# Side-chain swaps in a minibinder against a Xanthomonadaceae quinone oxidoreductase

The starting design was a helical minibinder of 76 residues, modelled with two helices lying against an FMN-dependent NADH:quinone oxidoreductase from Xanthomonadaceae. All structures and binding effects described here came from computation, and none was measured.

Target sequence: MTQLLVLHNSLNPSASASRAMTEAYLTRVRAANPEARVIERDLAADPLPHLPPEIIPSLFGQPAQPGLEAEAAALSDALITELEQSDVIVLGAPFYNFTIPSTLKSWLDYVIRGGRTFRYTETGPEGLLPPGKRVLVFTASGGVYSAGPAAAMDHLVPYLKVVLGLIGLTDIEVVRAEGMKLPDAAATRAAAIARAAALAA

Starting design: SELERKMRKLDNKISVFVAVSAEMYEAIAEAARRGEISGEELIEALEFFLLFLEVNGERLEELAEEVLEEAERRAR

Here is the predicted structure of the unmutated complex.
């Protein structure tokens, strides 16, 4: 059974190109594979708590102590289990202040865990997630950051490739709805939505 | 509360559904009006629009049922 993990991060989902791309993609997935299990987390509407300091030993691979550490570690374990069991990970990631939303960052903080999703070796870190997972990133920005004079200011796509790569997620495809503040935004948005939906084929 | 959380989740999904379906149809209508779309492309676009309405209508119904179940649970 195919399983998808879908993370929504748009603060205003009704006016969000990244959410629209995600919904169009999921529409085709559900139509083509009604047996697919889709786990959706709206991290903007239902955010994860900030990591408590008690989780620090667990983040570095030590067994959790009873109490607050065990509670935070259990949440981390549940999120990692969802990720481990998913074949496709969909990140609705609007471009906020040159990078990912804080809600997505908190999810990353819970799932990047020593001894569980990565380990250190003599040649550097090695991801521990099962192979063969596909990551789809649907991002939207007011300006154009994929090329041209502002390309160096994109800290969303390079950052995600680094941190997802750390845990073994290397098959990453990005669809951008950029230039949402420009006069041709409607056509650009429609094309991005169509491209996102086409990834389900 | 859990009920409030589920109601906010449903409210958000309704808002997204309304906005995206309107945006999709407006894009189709504009392309057709400008002569920028063939008859076959128009049919394909309208078929996807209908699919979007069907799939997401079912999702909204599922979420509304979850809200109802939580409201019933609280009433016990």
């Amino acid at each position: 059974m195919t399983q998808l993990l879908v993370l929504h991060n748009s603060l205003n989902p009704s006016a969000s190109a990244s959410r629209a791309m995600t919904e169009a993609y999921l529409t085709r997935v559900r139509a083509a594979n009604p047996e697919a299990r889709v786990i959706e987390r709206d991290l903007a509407a239902d955010p994860l708590p900030h990591l408590p300091p008690e989780i620090i030993p667990s983040l570095f691979g030590q067994p959790a102590q009873p109490g607050l550490e065990a509670e935070a570690a259990a949440l981390s374990d549940a999120l990692i289990t969802e990720l481990e069991q998913s074949d496709v990970i969909v990140l609705g990631a609007p471009f906020y202040n040159f990078t990912i939303p804080s809600t997505l960052k908190s999810w990353l903080d819970y799932v990047i865990r020593g001894g569980r999703t990565f380990r250190y070796t003599e040649t550097g870190p090695e991801g521990l997630l099962p192979p063969g997972k596909r990551v789809l990133v649907f991002t939207a920005s007011g300006g154009v950051y994929s090329a041209g004079p502002a390309a160096a200011m994109d800290h969303l796509v390079p950052y995600l490739k680094v941190v997802l790569g750390l845990i073994g997620l290397t098959d990453i495809e990005v669809v951008r709805a950029e230039g949402m503040k420009l006069p041709d935004a409607a056509a650009t948005r429609a094309a991005a939505i169509a491209r996102a939906a086409a990834l389900a084929a | 509360s859990e009920l409030e959380r589920k109601m906010r989740k449903l409210d958000n999904k309704i808002s997204v559904f309304v906005a995206v379906s309107a945006e999709m149809y407006e894009a189709i209508a504009e392309a057709a009006r400008r002569g920028e779309i063939s008859g076959e492309e128009l049919i394909e676009a309208l078929e996807f629009f209908l699919l979007f309405l069907e799939v997401n209508g079912e999702r909204l119904e599922e979420l509304a049922e979850e809200v109802l179940e939580e409201a019933e649970r609280r009433a016990r």

On the binder's first helix, V16, A19 and V20 rested against the target's P13, S14, R19, A20 and E23. The binder's K13 formed salt bridges with target E23 and E40, and the binder's own E23 paired with target R189. On the second helix, F48, L51, F52, V55, N56 and R59 ran along the target helix that carries E23, A24, T27, R28, R30 and A31.

Each trial altered the best design so far, called the parent, and was judged against it. Swaps always refer to binder residues.

## Trial 1: F48Q

F48, on the second helix, lay against the target's A24, T27 and R28. Per the model, replacing it with glutamine probably impaired recognition of the target severely, and the parent was retained. The variant could not be placed with confidence. A flexible, polar amide was presumably a poor substitute for a ring covering the alanine and the nonpolar parts of its neighbours.

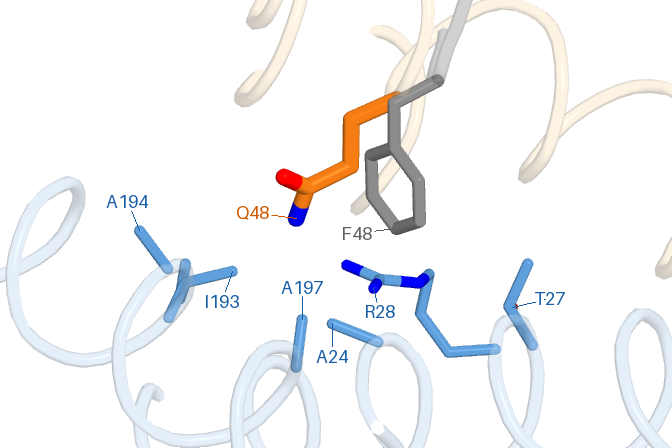
The F48Q swap near target A24, T27, R28 and A197, with the old side chain in gray, the new one in orange and target residues in blue. Throughout, dashed lines are the polar contacts of just the one model drawn; a bond that most other predictions lack is treated as absent in the text.

## Trial 2: E23W, F52N and N56S

The binder's E23 formed a salt bridge with target R189, F52 leaned on target E23 and T27, and N56 was hydrogen-bonded to T27. With all three replaced, the binder ended up with far worse predicted binding, and the swaps were dropped. No reliable pose emerged. Losing a charge pair, an aromatic surface or a hydrogen-bonding amide could each have contributed.

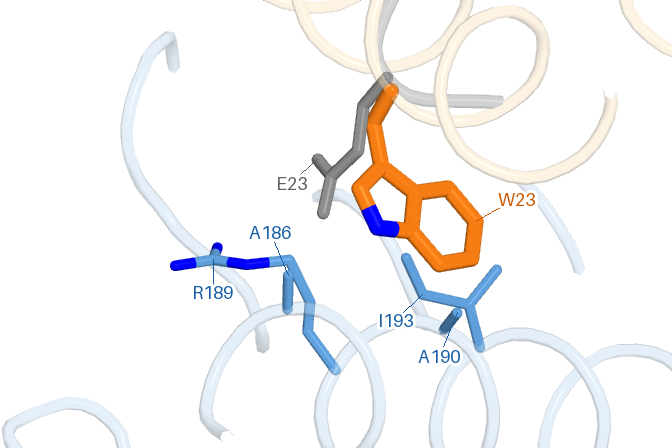
E23W near target A186, R189, A190 and I193, with the variant laid onto the parent's pose.

## Trial 3: N12E

N12, on the first helix, only grazed the target's D42 and A45. Computed against the parent, N12E was positive for binding, and this variant became the new parent. The glutamate reached target P13 and formed a salt bridge with R19, although it also sat near the like-charged D42. Either new contact might have outweighed that repulsion.

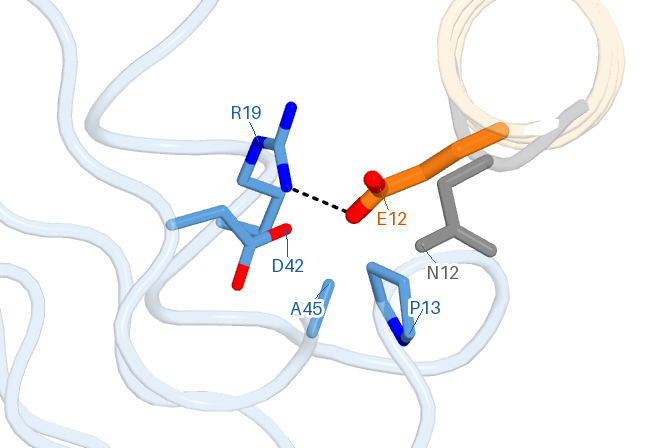
N12E beside target P13, R19, D42 and A45.

## Trial 4: F52V

This trial changed only F52, whose ring rested on target E23 and T27. The valine variant was predicted to be a worse binder and was set aside. V52 made only faint contact with T27, which suggested that a short, branched side chain could not span the gap the ring had filled.

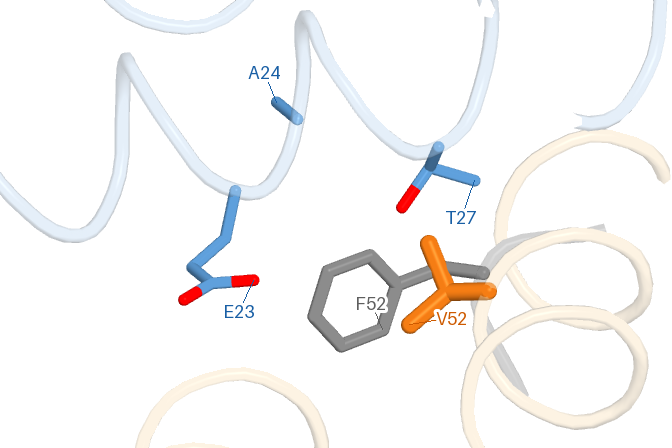
F52V with target E23, A24 and T27.

## Trial 5: E12Q, E23D and L51I

In the parent, E12 engaged target P13 and R19 near D42, the binder's E23 paired with target R189, and L51 touched target A31. Together, the swaps amounted to a large downgrade in predicted binding and were discarded.

Q12 merely brushed D42 and A45. D23 kept the salt bridge but no longer nestled against R189, and I51 scarcely reached T27 and A31. The binder's F48 also lost a contact it had made with target A197. Several chemically conservative changes thus seemed to loosen the fit, though none could be blamed alone.

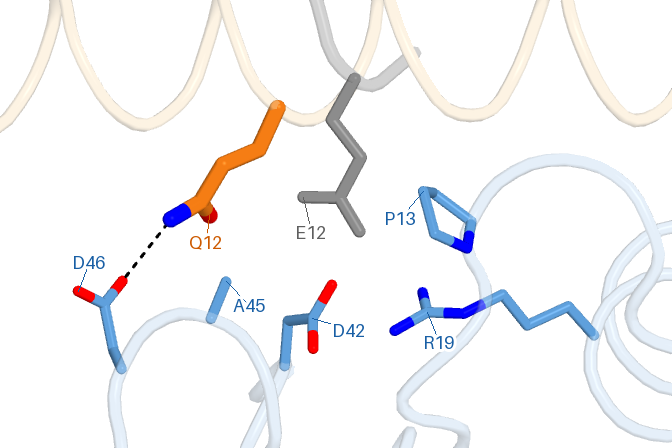
E12Q among target P13, R19, D42, A45 and D46.

## Trial 6: K13A, F52L and V55I

K13 paired with target E23 while lying near the positive R30, F52 covered target E23 and T27, and V55 met target T27 and R30. The model indicated that these swaps probably impaired recognition greatly, so the parent stood.

A13 had no lasting contact and L52 hardly touched T27, whereas I55 added A31 to the contacts of valine. The lost salt bridge and ring were plausible causes, the latter in keeping with F52V.

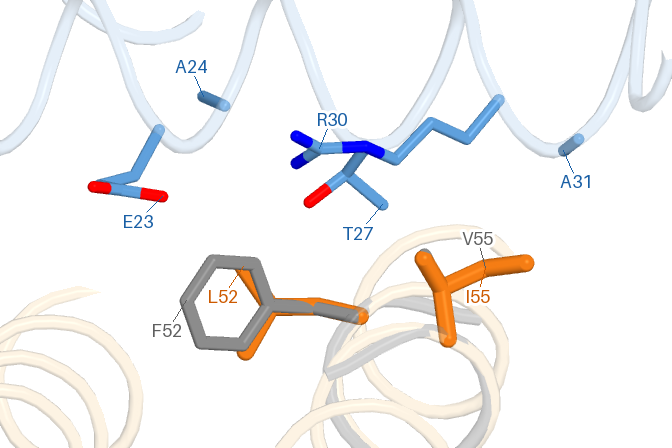
V55I and F52L facing target E23, A24, T27, R30 and A31.

## Trial 7: E12F, F48L and F52W

E12 contacted target P13 and R19, while F48 and F52 together covered target E23, A24, T27, R28 and A197. As for this combination, the binder was expected to bind far worse, and it was not carried forward. Its pose was too uncertain to interpret. All the incoming residues were hydrophobic, so nonpolar character alone was apparently not enough without a matching shape.

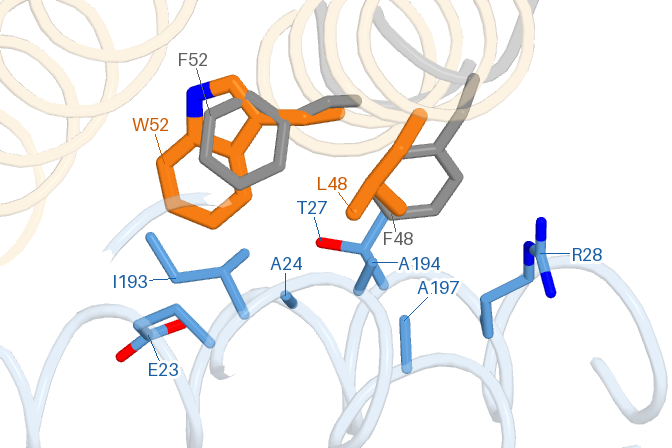
F48L and F52W near target E23, A24, T27, R28 and A197.

## Trial 8: K9R, V20I and G57A

V20, on the first helix, sat against target A20, while K9 and G57 had no persistent contact with the target. Relative to the parent, the computed outcome was positive for binding, and all three swaps were carried forward.

I20 kept the contact with A20 and extended to target E23, while R9 and A57 still made no stable contact. The larger side chain may have filled the interface better, and alanine generally stabilises a helix relative to glycine, but no swap was tested alone.

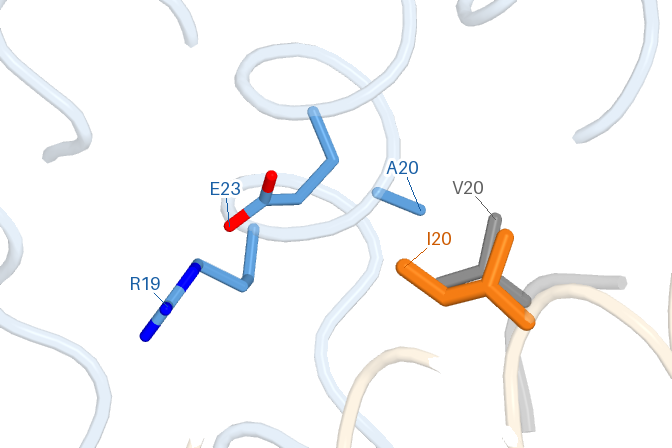
V20I against target R19, A20 and E23.

## Trial 9: L60V

L60, on the second helix, made no regular contact with the target. Shortening it to valine was probably a neutral change in the prediction, and the parent was kept. V60 likewise stayed clear of the target, the likely reason for the indifference. Elsewhere, the binder's K13 lost both its salt bridge with target E40 and its unfavourable proximity to R19.

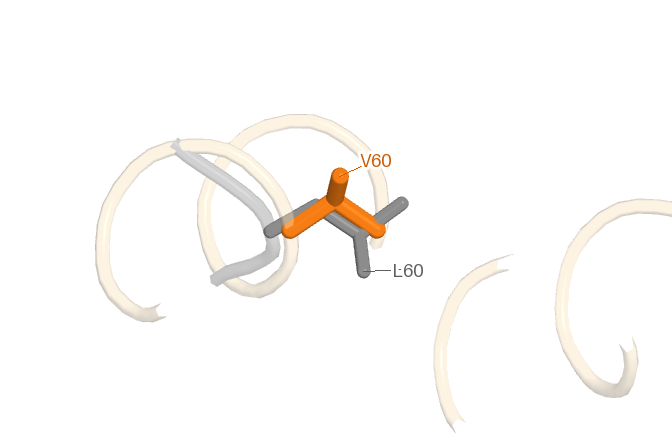
L60V, with no target residue close enough to be drawn.

## Trial 10: E12W, N56S and R59D

E12 engaged target P13 and R19, N56 was hydrogen-bonded to target T27, and R59 lay along target R30 despite their shared charge. These swaps were best read as a steep downgrade to modelled binding and were rejected.

No dependable pose was obtained. Aspartate might have been expected to complement R30, but any benefit could have been masked by the bulky tryptophan or the shortened side chain at position 56.

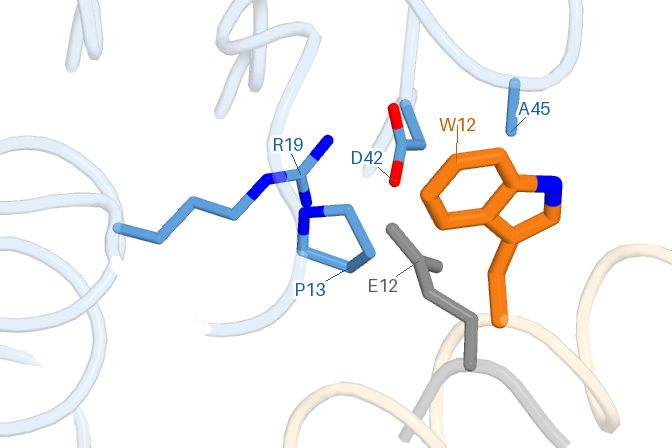
E12W near target P13, R19, D42 and A45.

## Trial 11: S15K

S15, on the first helix, lightly brushed target S14. According to the model, S15K probably left recognition intact, and the parent remained unchanged. The lysine touched S14 just as lightly, so its added length and charge apparently found no partner.

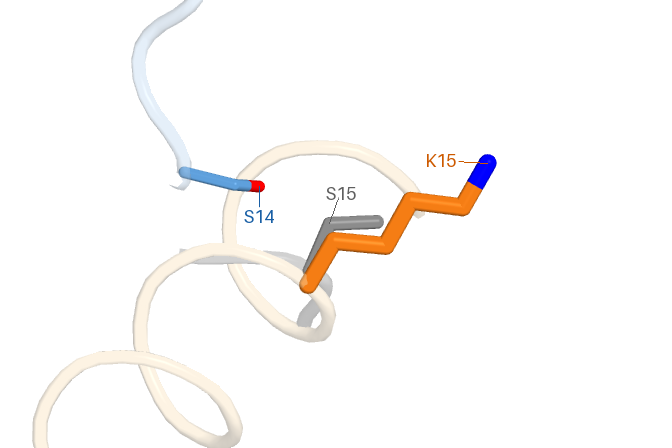
S15K beside target S14.

## Trial 12: F48Y

F48 rested on target A24, T27, R28 and A197. With tyrosine there, the binder ended up binding far worse in the prediction, so phenylalanine stayed.

Y48 lay against R28 and formed a hydrogen bond to it, but gave up the other contacts. The binder's L51 lost target T27 and F52 lost target E23, while R59 gained a salt bridge with target E40. The hydroxyl seemed to shift the second helix, trading close packing for polar contacts. As with glutamine, added polarity appeared ill suited to this position.

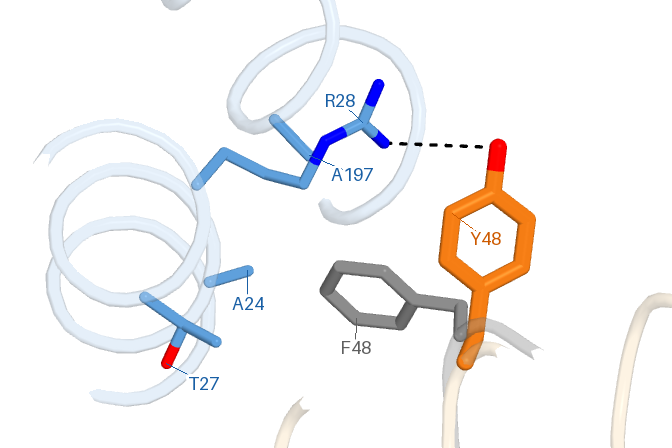
F48Y with target A24, T27, R28 and A197.

## Trial 13: E12I

E12 touched target P13 and paired with R19, close to the negative D42. Against the parent, E12I was computed to be positive for binding, and it was adopted.

I12 kept only the contact with P13, and the binder's F48 no longer reached target A197. The salt bridge was therefore dispensable in the model. Isoleucine probably offered the proline ring a better nonpolar partner while removing the repulsion from D42, and reaching P13 may also have explained the earlier gain with glutamate.

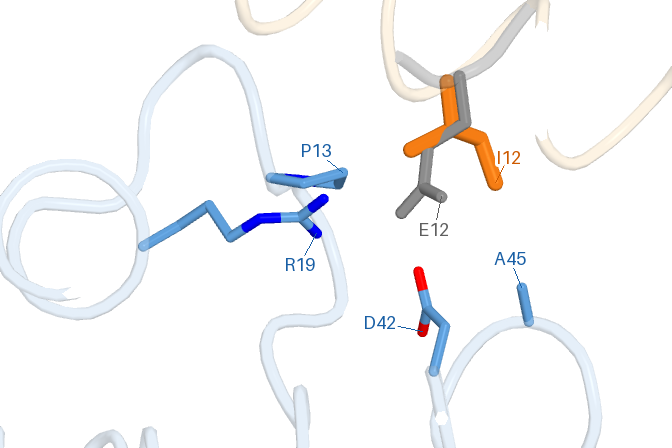
E12I beside target P13, R19, D42 and A45.

## Trial 14: A19L

The binder's A19, on the first helix, sat against target S14. Leucine there probably made a worse binder, by the model's estimate, and was not retained. L19 still touched S14 and gained no other partner. Crowding was possible, but the contacts did not explain the loss.

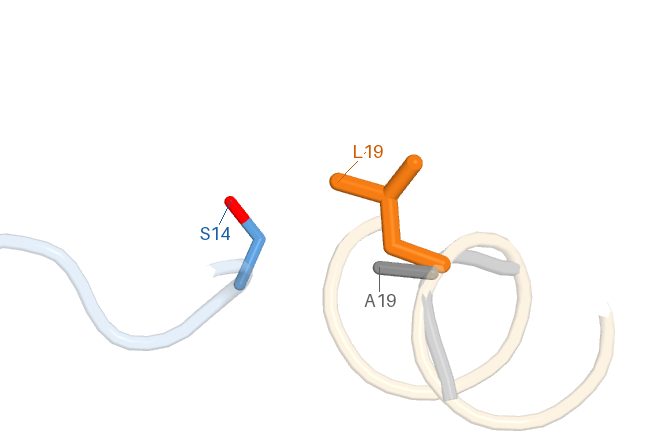
A19L against target S14.

## Trial 15: I12A, V16D and L51F

I12 met target P13, V16 lay among target P13, R19 and E23, and L51 touched target T27 and A31. The three swaps came out as a major downgrade to predicted binding, leaving the parent in place.

The model could not settle on a convincing pose. Aspartate may have buried a charge beside target E23, alanine may have fallen short of P13, and phenylalanine may have crowded the target helix.

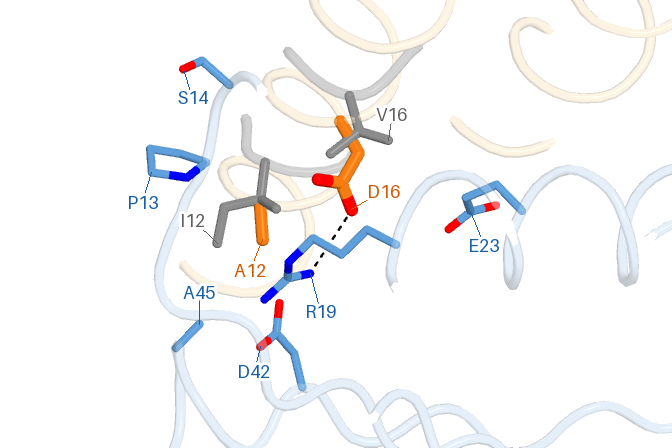
V16D and I12A near target P13, S14, R19, E23, D42 and A45.

## The final design

The best design overall came from trial 13 and differed from the start by K9R, N12I, V20I and G57A. It was predicted to bind far better than the starting design, with a confidently modelled interface that also included a salt bridge between the binder's unchanged R5 and target D46.

Final design: SELERKMRRLDIKISVFVAISAEMYEAIAEAARRGEISGEELIEALEFFLLFLEVNAERLEELAEEVLEEAERRAR

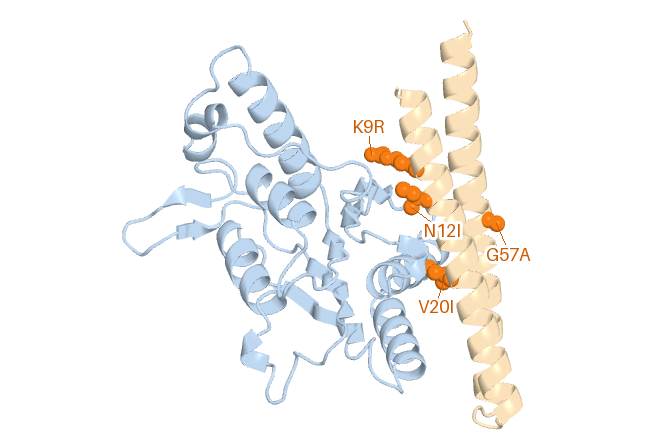
The whole final complex, with the target in pale blue, the binder in pale orange and side chains that differ from the start as orange spheres.

## What the target wants from a binder

The predictions favoured well-fitted nonpolar side chains along the target helix from A20 to A31. The clearest preferences were for phenylalanine at binder position 48, where glutamine and tyrosine were both very costly, and at position 52, where valine appeared too small. On the first helix they favoured isoleucine at position 12, against target P13, and alanine over leucine at position 19, against target S14.

The binder's V16, I20, L51 and V55 completed the packing. Polar support came from K13 with target E23 and E40, binder E23 with target R189, and N56 with target T27. These residues were changed only in combination, so their individual importance remained uncertain. Positions 15 and 60 tolerated the swaps tried.

Overall, the predictions argued against adding polarity at position 48, shrinking position 52, enlarging position 19, or giving up close packing for a new hydrogen bond or salt bridge.